The target was a bacterial nuclear transport factor 2 family protein.

Target sequence: MSTVENKKLIQDVFAAWARGDGAAFFNTLADDVRWTVIGSCPVSRTYTSRQQFLEGAAKPLSEKLAGPIQPTVRNVIAEGDSVVVQWDGRATTKAGKPYNNSYCWVMRLENGKVKEGTAYIDTELVSELWRS

Starting antibody Fv, with heavy (HC) and light (LC) chains each numbered sequentially: VH: QVQLQQSDAELVKPGASVKISCKASGYTFTTFNMHWAKQKPEQGLEWIGYIDPDIGTTKYNEKFKGKATLTADKSSSTAYMQLNSLTSEDSAVYFCKREGDDHWGQGTTLTVSS VL: DIQMTQSPASLSVSVGETVTITCRASENIDFYLAWYQQKQGKSPQLLVYATDKLADGVPSRFSGSGSGTQYSLKINSLQSEDFGSYYCQHYGNNTRTFGGGTRLEIK

Structure prediction before any mutation:
């Protein structure tokens, strides 16, 4: 797919997520995706499959929240096979406290699927979730 | 342009089964879950469930477990809902809806009459 | 499961009036609440998601508000094209729950 098509796909995925459907993002990941969460919080590592990422990061995080993260896209930049999304996330923990993180996701696409991704996030906020 | 085209209206007898189709075009079928909803002639939308068309995973409203079965065919970009053991309470308009954004099928009217 | 109680069930108003429709959840749903409009003979259309965010192309005379268990949709300066049915929907988990609906009739 072209750079423009990759950008549109990721924009559509975030729009679907913002309107209540985060599953679109996971369905965009290749089965063998390499997804890296930066830093040293409890979920910081490179996951080497969609299933490993779901079980090791996405599911444990979602279990601490009262519902899905509500994204607000600030900027989308695309070049070559890469798409970069700067976005803010709004969520509430099950204890009723805000979990409002900021993200920069750098993704490389092949054939309409994300093959590699790196999530730059505020890892202290994630660590705080695990301590509470 | 995203389009969801549903199969034609059905008139069936009590006790029968019916299979309603929803053919998707204008996007990558496997990216977004497909939801189904029921609307009886007056008011009242009820969510039936969804299917992930990529891996076949489903989630159902408890009220529709055993009544509805959701499937998807990747090669034809078509989602299906089968309704079993039909009664007059199943007479309604049924919609498919792509998850997350505002794309609905046109609706399929099911009439269950003896 | 979460239950959504929507009121009023029907409302008859004139063009230019301001309308408020309410929806109450059986438990805290935070901000995970959408509003849909359905015109007669048509599929539903999304108006509002995440309590107060307008869907693309929705006029600014529509606004949503609320928190916790109580939510509202407000239509300022009602237009003739606004008549129809309105539904709230909770979507904060892997299930969905609609309110019972409000039929808005133009006098």
């Amino acid at each position: 797919m072209s750079t423009v098509e990759n950008k549109k796909l990721i924009q559509d995925v975030f729009a679907a997520w913002a309107r209540g459907d985060g599953a679109a993002f996971f369905n965009t990941l290749a089965d063998d995706v390499r997804w890296t969460v930066i830093g040293s919080c409890p979920v910081s590592r490179t996951y080497t499959s969609r299933q490993q990422f779901l079980e090791g990061a996405a599911k444990p995080l979602s279990e601490k929240l009262a519902g899905p993260i509500q994204p607000t896209v600030r900027n989308v930049i695309a070049e070559g096979d890469s798409v970069v999304v700067q976005w803010d996330g709004r969520a509430t923990t099950k204890a009723g406290k805000p979990y409002n993180n900021s993200y920069c996701w750098v993704m490389r696409l092949e054939n309409g699927k994300v093959k590699e991704g790196t999530a730059y996030i505020d890892t202290e906020l994630v660590s705080e979730l695990w301590r509470s | 342009q995203v389009q969801l085209q549903q199969s034609d209206a059905e008139l069936v007898k009590p006790g029968a089964s019916v299979k309603i189709s929803c053919k998707a075009s204008g996007y990558t079928f496997t990216t977004f879950n497909m939801h189904w909803a029921k609307q009886k002639p007056e008011q009242g939308l009820e969510w039936i469930g969804y299917i992930d068309p990529d891996i076949g995973t489903t989630k159902y409203n408890e009220k529709f477990k055993g009544k509805a079965t959701l499937t998807a065919d990747k090669s034809s970009s078509t989602a299906y809902m089968q309704l079993n053991s039909l009664t007059s309470e199943d007479s309604a308009v049924y919609f498919c809806k792509r998850e997350g954004d505002d794309h609905w099928g046109q609706g399929t009217t099911l009439t269950v009459s003896s | 499961d979460i239950q959504m109680t929507q009121s009023p069930a029907s409302l008859s108003v004139s063009v230019g009036e301001t309308v408020t429709i309410t929806c109450r959840a059986s438990e805290n749903i935070d901000f995970y609440l959408a509003w849909y409009q359905q015109k007669q003979g048509k599929s539903p259309q999304l108006l509002v998601y995440a309590t107060d965010k307008l869907a693309d192309g929705v006029p600014s005379r529509f606004s949503g508000s609320g928190s916790g268990t109580q939510y509202s949709l407000k239509i300022n300066s009602l237009q003739s094209e606004d008549f129809g049915s309105y539904y709230c929907q909770h979507y904060g988990n892997n299930t969905r729950t609609f309110g019972g609906g409000t039929r808005l009739e133009i006098k």

All structures and binding changes were computed, not measured in the laboratory.

## Round 1

Swapping HC Asp52 to Ser (CDR-H2) and HC Glu99 to Asp (CDR-H3) had a negative predicted effect. Neither the variant nor the starting design settled into a reliable binding position, so contacts offered no explanation. The starting design remained the template, the best design so far.

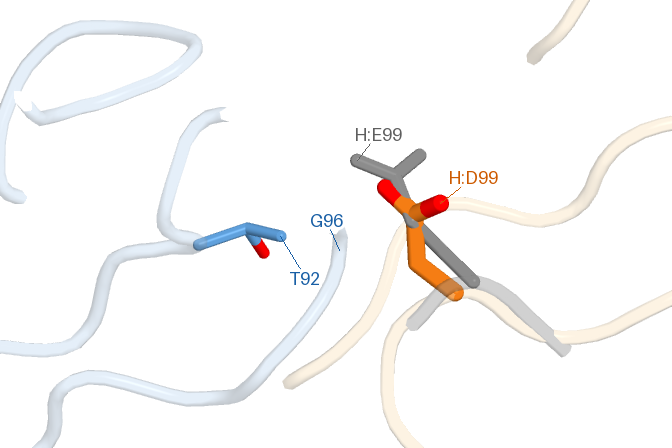
HC Glu99 to Asp near target Thr92 and Gly96, with the old binder laid onto the new pose (old side chain gray, new orange, target residues blue). In every panel, a dashed line is a polar contact in that particular model; the text follows the consensus of the predictions, so the two can differ.

## Round 2

HC Asp54 to Leu (CDR-H2), LC Phe31 to Gln and LC Tyr32 to Leu (both CDR-L1) were together predicted to be about neutral. The binder's placement stayed uncertain, so this said little about what these positions would tolerate in a defined interface. The template was unchanged.

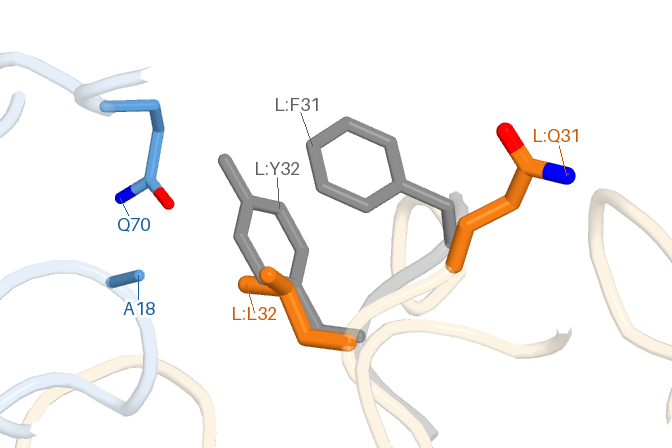
LC Tyr32 to Leu and Phe31 to Gln near target Ala18 and Gln70, with the old binder laid onto the new pose.

## Round 3

For HC Asn33 to Ile (CDR-H1) with LC Phe31 to Trp, the predicted effect was negative. Both swaps added hydrophobic bulk, but there was still no dependable pose in which to trace a cause. Neither was kept.

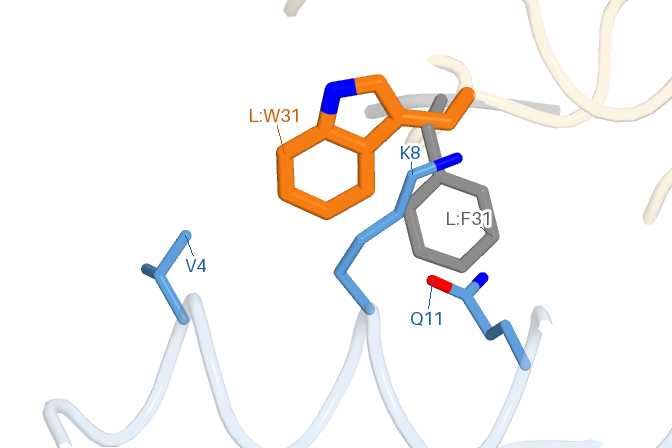
LC Phe31 to Trp near target Val4, Lys8 and Gln11, with the old binder laid onto the new pose.

## Round 4

LC Phe31 to Tyr and LC Asp56 to Glu (CDR-L2) produced a positive predicted effect. The binder now took up a defined position. Yet neither the added hydroxyl nor the longer acid gave its residue a persistent target contact, leaving the gain unexplained. This variant became the template.

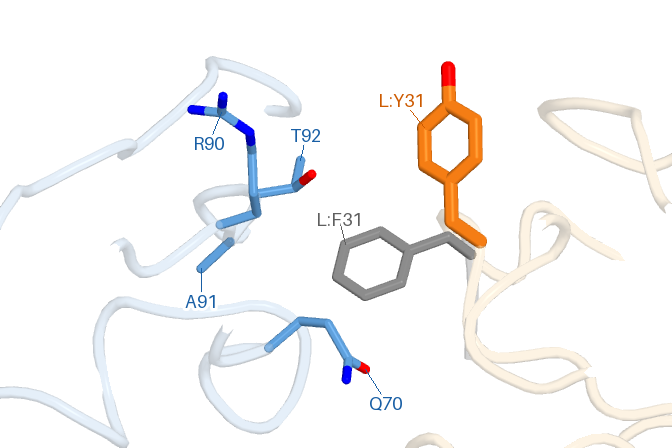
LC Phe31 to Tyr, with target Gln70, Arg90, Ala91 and Thr92.

## Round 5

The predicted effect of HC Phe32 to Trp (CDR-H1) with LC Asn94 to Asp (CDR-L3) was strongly negative. HC Phe32 had rested on a helical surface formed by target Asp12, Val13, Ala16 and Ala24, while LC Asn94 only grazed target Gly20. The variant had no reliable pose. Trp may have fitted this largely nonpolar patch poorly, although the new charge could also have contributed. Both swaps were dropped.

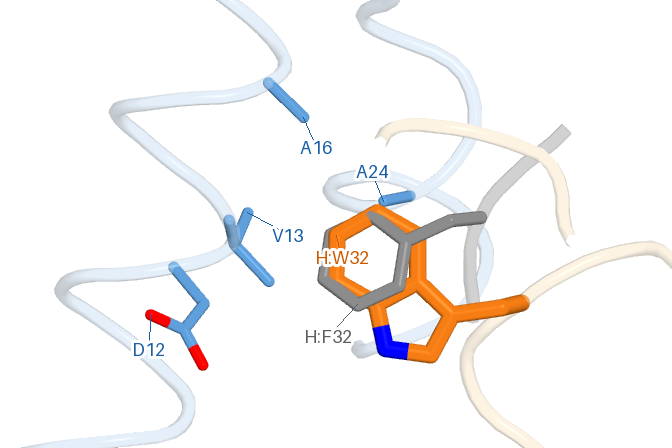
HC Phe32 to Trp, with target Asp12, Val13, Ala16 and Ala24.

## Round 6

HC Asp54 to His, paired with LC Gly92 to Ala (CDR-L3), gave a negative predicted effect. HC Asp54 had only brushed target Asn27, Arg50 and Lys113, and LC Gly92 lay at the edge of target Pro68. Such light contacts did not explain why the pose became uncertain. The template was retained.

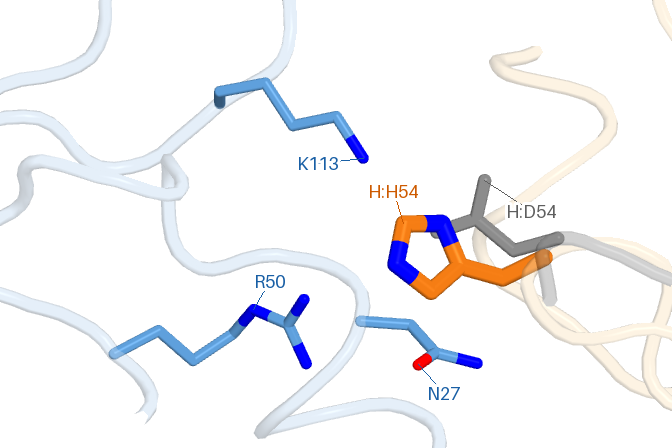
HC Asp54 to His, with target Asn27, Arg50 and Lys113.

## Round 7

With LC Gly92 to Glu and LC Asn94 to His, the predicted effect was strongly negative. The original residues had made marginal contact with target loop residues Pro68 and Gly20, respectively, and the variant could not be placed reliably. CDR-L3 may have needed glycine's small size or flexibility, though neither replacement of LC Gly92 was tested alone. The pair was discarded.

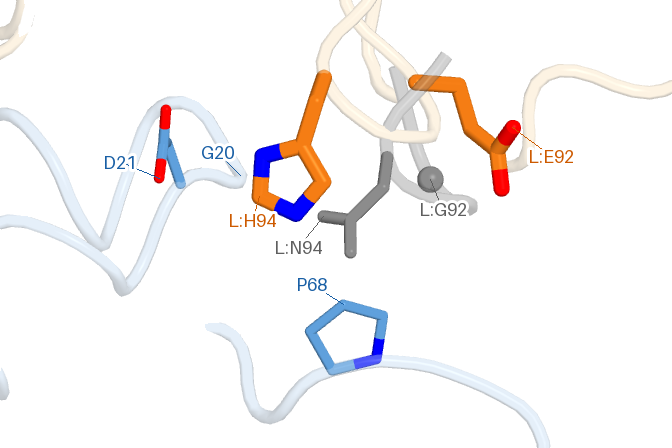
LC Gly92 to Glu and Asn94 to His, with target Gly20, Asp21 and Pro68.

## Round 8

Combining HC Asp54 to Asn, HC Glu99 to Asp and LC Tyr31 to Phe had a positive predicted effect. HC Asn54 packed against and hydrogen-bonded to target Asn27, which Asp had only brushed, plausibly because an amide can donate as well as accept hydrogen bonds. The HC Thr31 backbone also gained a bond to that residue.

LC Phe31 lay against target strand residues Gln70, Arg90 and Ala91, where Tyr had made no lasting contact. HC Asp99, like Glu before it, pressed on target Asp21 despite their shared charge. No single swap could be credited, and all three entered the template.

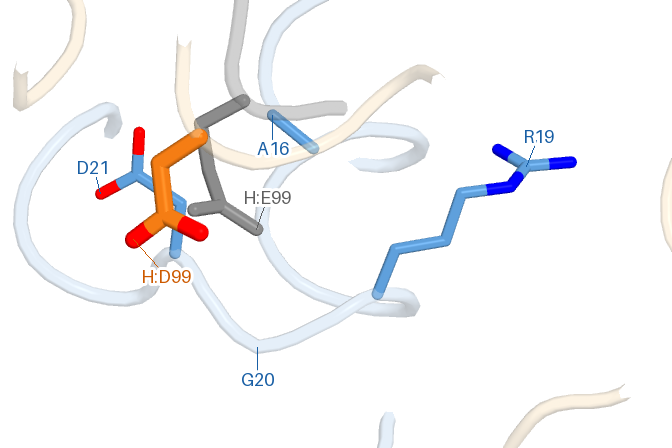
HC Glu99 to Asp, with target Ala16, Arg19, Gly20 and Asp21.

## Round 9

HC Asn33 to Ala and LC Phe31 to Met were strongly negative in their predicted effect. HC Asn33 had bonded to target Asp21 through its backbone, which Ala could in principle also do. Flexible Met may have been a poor substitute for a flat ring against target Gln70, Arg90 and Ala91, but the variant gave no dependable pose to check. The template stood.

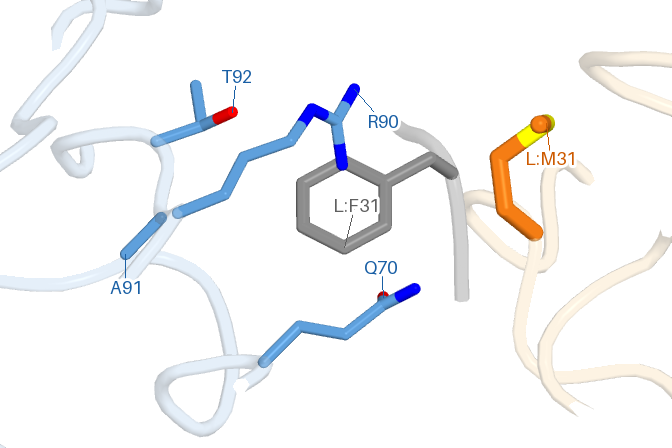
LC Phe31 to Met, with target Gln70, Arg90, Ala91 and Thr92.

## Round 10

A large negative effect was predicted for HC Asp101 to His (CDR-H3) with LC Phe31 to Trp. His removed the negative charge that had formed a salt bridge with target Arg19, and Trp enlarged the ring facing the target's strands. Either could have accounted for the loss of a defined pose. Neither was carried forward.

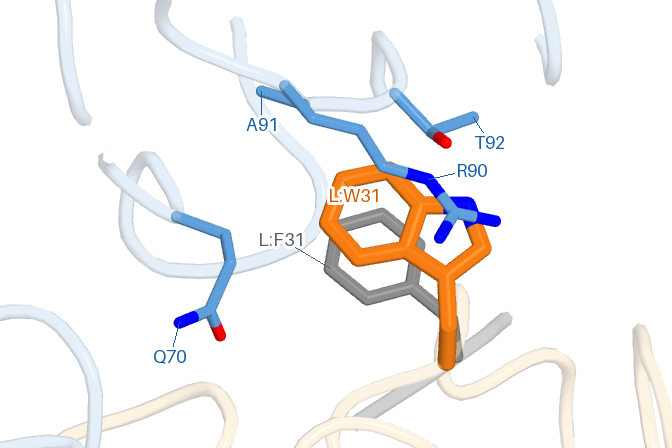
LC Phe31 to Trp near target Gln70, Arg90, Ala91 and Thr92, with the variant laid onto the earlier design's pose.

## Round 11

HC Thr31 to Trp (CDR-H1) and LC Tyr32 to Gly had a strongly negative predicted effect. HC Thr31 had sat against target Ala24, with its backbone bonded to target Asn27. LC Tyr32 had covered target Gly67 and Pro68 and hydrogen-bonded to their backbone. Trp may have been too bulky, and Gly left no side chain to hold that loop. No reliable pose remained, and the template was kept.

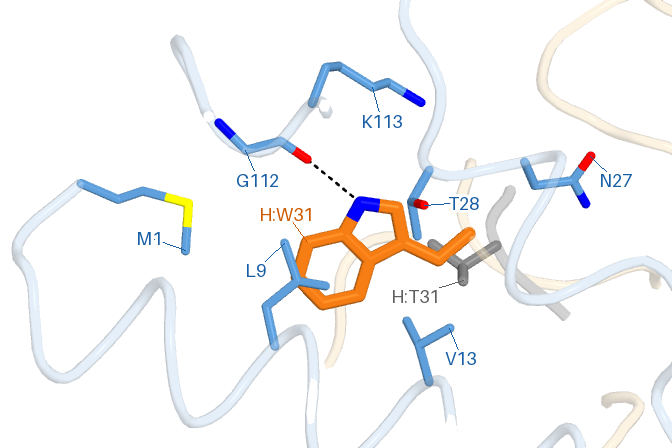
HC Thr31 to Trp, with target residues including Leu9, Val13, Asn27 and Thr28.

## Round 12

For HC Phe32 to Met, LC Phe31 to Gln and LC Arg96 to Gly (CDR-L3), the predicted effect was strongly negative. The swaps removed the HC ring from target Ala16 and Ala24, the LC ring from target Gln70, Arg90 and Ala91, and the Arg that bonded to the backbone of target Gly20. These combined losses probably left the binder's position uncertain. The variant was set aside.

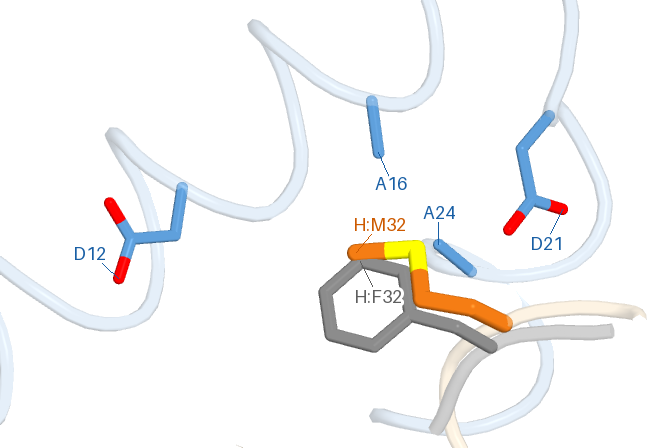
HC Phe32 to Met near target Asp12, Ala16, Asp21 and Ala24, with the variant laid onto the earlier design's pose.

## Round 13

LC Thr51 to Ala and LC Glu56 to Asp, both in CDR-L2, were essentially neutral in the prediction. Neither Thr nor Ala engaged the target steadily, and the shorter acid gave up only a glancing contact with target Arg19. The backbone bond from HC Asn33 to target Asp21 also disappeared, at no evident cost. The template did not change.

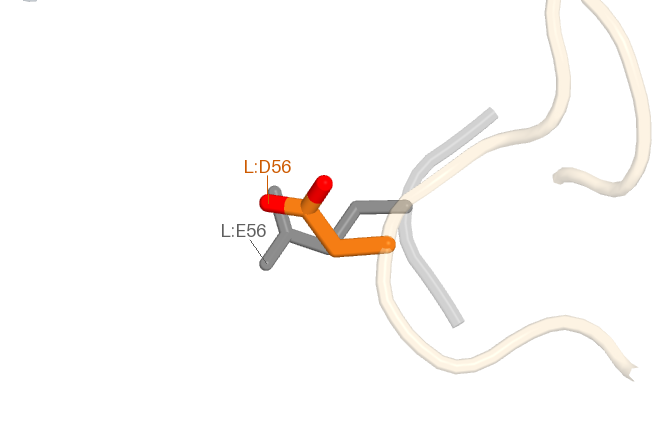
LC Glu56 to Asp, with no target residue close enough to be drawn.

## Round 14

Swapping HC Asp101 to Leu and LC Asn93 to Ser (CDR-L3) gave a strongly negative predicted effect. LC Asn93 had only skimmed target Ala66, Gly67 and Pro68, whereas Leu removed the HC salt bridge to target Arg19. As with His in round 10, the pose became unreliable, suggesting that this template depended on the acid, though each test included another swap. Both changes were dropped.

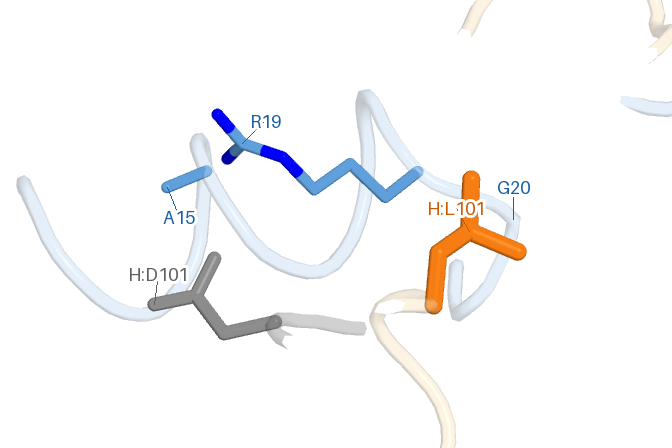
HC Asp101 to Leu near target Ala15, Arg19 and Gly20, with the variant laid onto the earlier design's pose.

## Round 15

The predicted effect of HC Thr31 to Ile with LC Ala55 to Glu (CDR-L2) was strongly positive. HC Ile31 preserved the contact with target Ala24 and the backbone bond to target Asn27, and also reached target Leu9 and Thr28. Branched like Thr but larger and nonpolar, it appeared to suit this helical patch.

LC Glu55 formed a salt bridge with target Arg19, where Ala had made no steady contact. HC Asp101 no longer showed its own bridge and lay near the like-charged target Asp12. The contributions of the swaps could not be separated, and both joined the template.

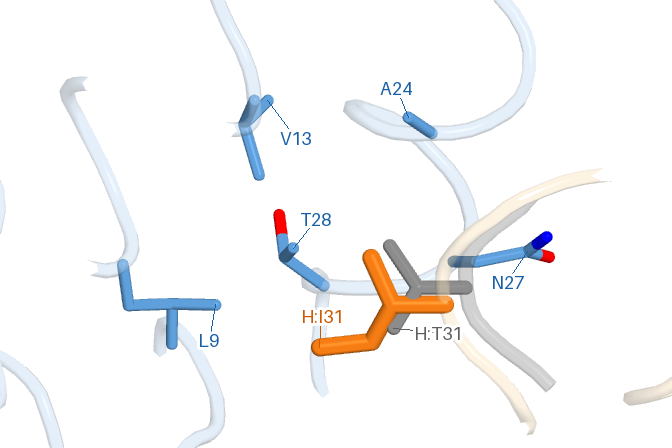
HC Thr31 to Ile, with target Leu9, Val13, Ala24, Asn27 and Thr28.

## Round 16

HC Ile31 to Arg, LC Tyr49 to Val (framework) and LC Arg96 to Leu had a large negative predicted effect. HC Arg31 still touched target Leu9 and bonded to target Thr28 and the Gly112 backbone, but it left target Ala24 and brought positive charge near target Lys113. LC Val49 scarcely reached target Ala18 and Arg19, which Tyr had covered, and LC Leu96 lost the bond to target Gly20.

The binder shifted, separating HC Phe32 from target Val13 and breaking the bond between LC Asp30 and target Thr92. The new hydrogen bonds apparently did not offset these losses, and the template was retained.

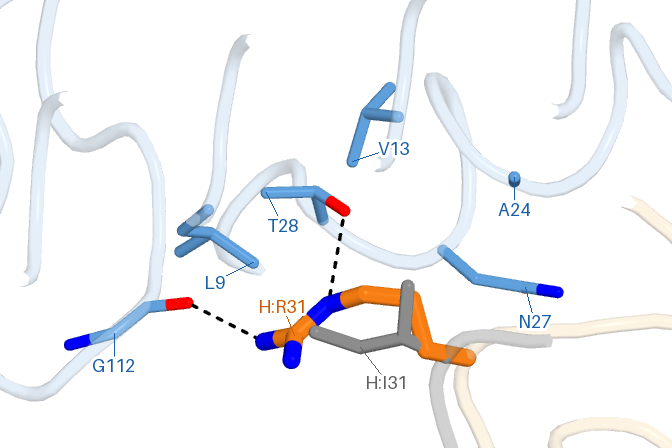
HC Ile31 to Arg, with target Leu9, Val13, Ala24, Asn27, Thr28 and Gly112.

## Round 17

With HC Asp52 to Asn and LC Phe31 to Tyr, the predicted effect was strongly negative. HC Asn52 kept the hydrogen bond to target Asn27, but LC Tyr31 packed only on target Arg90, losing Gln70 and Ala91. Meanwhile, the HC Thr30 backbone gained a bond to target Asn27, and LC Tyr32 reached target Gln70. The contacts thus explained the drop only partly, and Tyr had accompanied a gain in round 4, before this interface was established. Neither swap was kept.

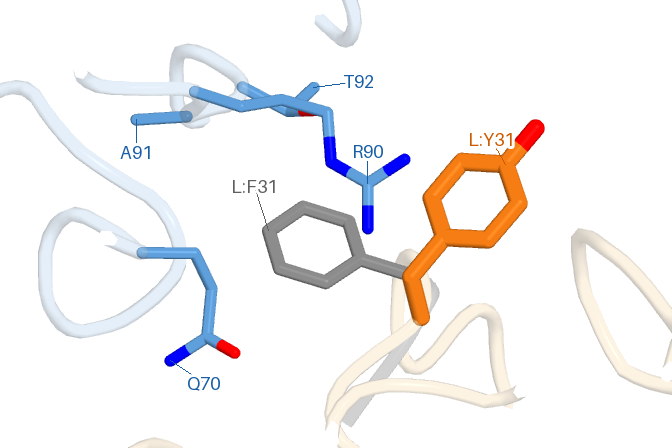
LC Phe31 to Tyr, with target Gln70, Arg90, Ala91 and Thr92.

## Overall best design

The round 15 template was the best design, with a confidently modelled interface and predicted binding far better than the start. It carried HC Ile31, Asn54 and Asp99 and LC Glu55 and Glu56, with LC Phe31 restored.

Final sequence: VH: QVQLQQSDAELVKPGASVKISCKASGYTFTIFNMHWAKQKPEQGLEWIGYIDPNIGTTKYNEKFKGKATLTADKSSSTAYMQLNSLTSEDSAVYFCKRDGDDHWGQGTTLTVSS VL: DIQMTQSPASLSVSVGETVTITCRASENIDFYLAWYQQKQGKSPQLLVYATDKLEEGVPSRFSGSGSGTQYSLKINSLQSEDFGSYYCQHYGNNTRTFGGGTRLEIK

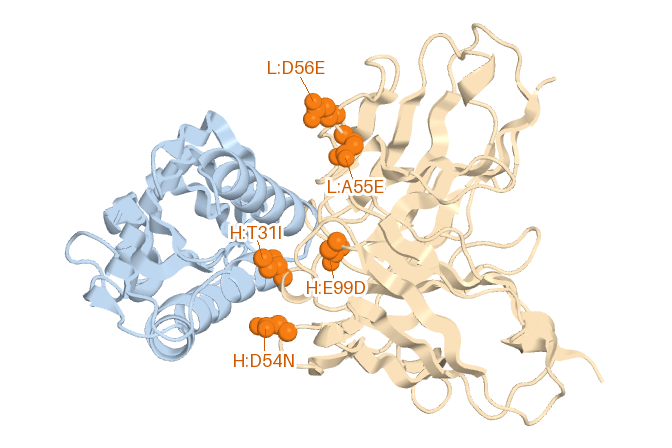
The whole final complex, with the target pale blue, the binder pale orange and side chains that differ from the start as orange spheres.

## What the predictions favored

On the target's helices, the predictions favored a medium-sized branched hydrophobe at HC 31, against Leu9, Ala24 and Thr28, and Phe at HC 32, against Val13 and Ala16. Target Asn27 took hydrogen bonds from HC Asp52, HC Asn54 and the HC Ile31 backbone, while target Asp21 bonded to HC Asn33.

Target Arg19 was best served by an acid, finally LC Glu55, with LC Leu46, Tyr49 and Tyr91 packed around it. The target's strands favored Phe at LC 31, beside the bond from LC Asp30 to target Thr92. Its loops favored Tyr at LC 32, over Gly67 and Pro68, and Arg at LC 96, for the Gly20 backbone.

Because swaps were always combined, the changes to avoid remained inferences. The predictions disfavored Trp or Arg at HC 31, Trp or Met in place of either interface Phe, and enlarging LC Gly92. They also disfavored removing the acid at HC 101 while it paired with target Arg19, or stripping away the side chains of LC Tyr32, Tyr49 and Arg96.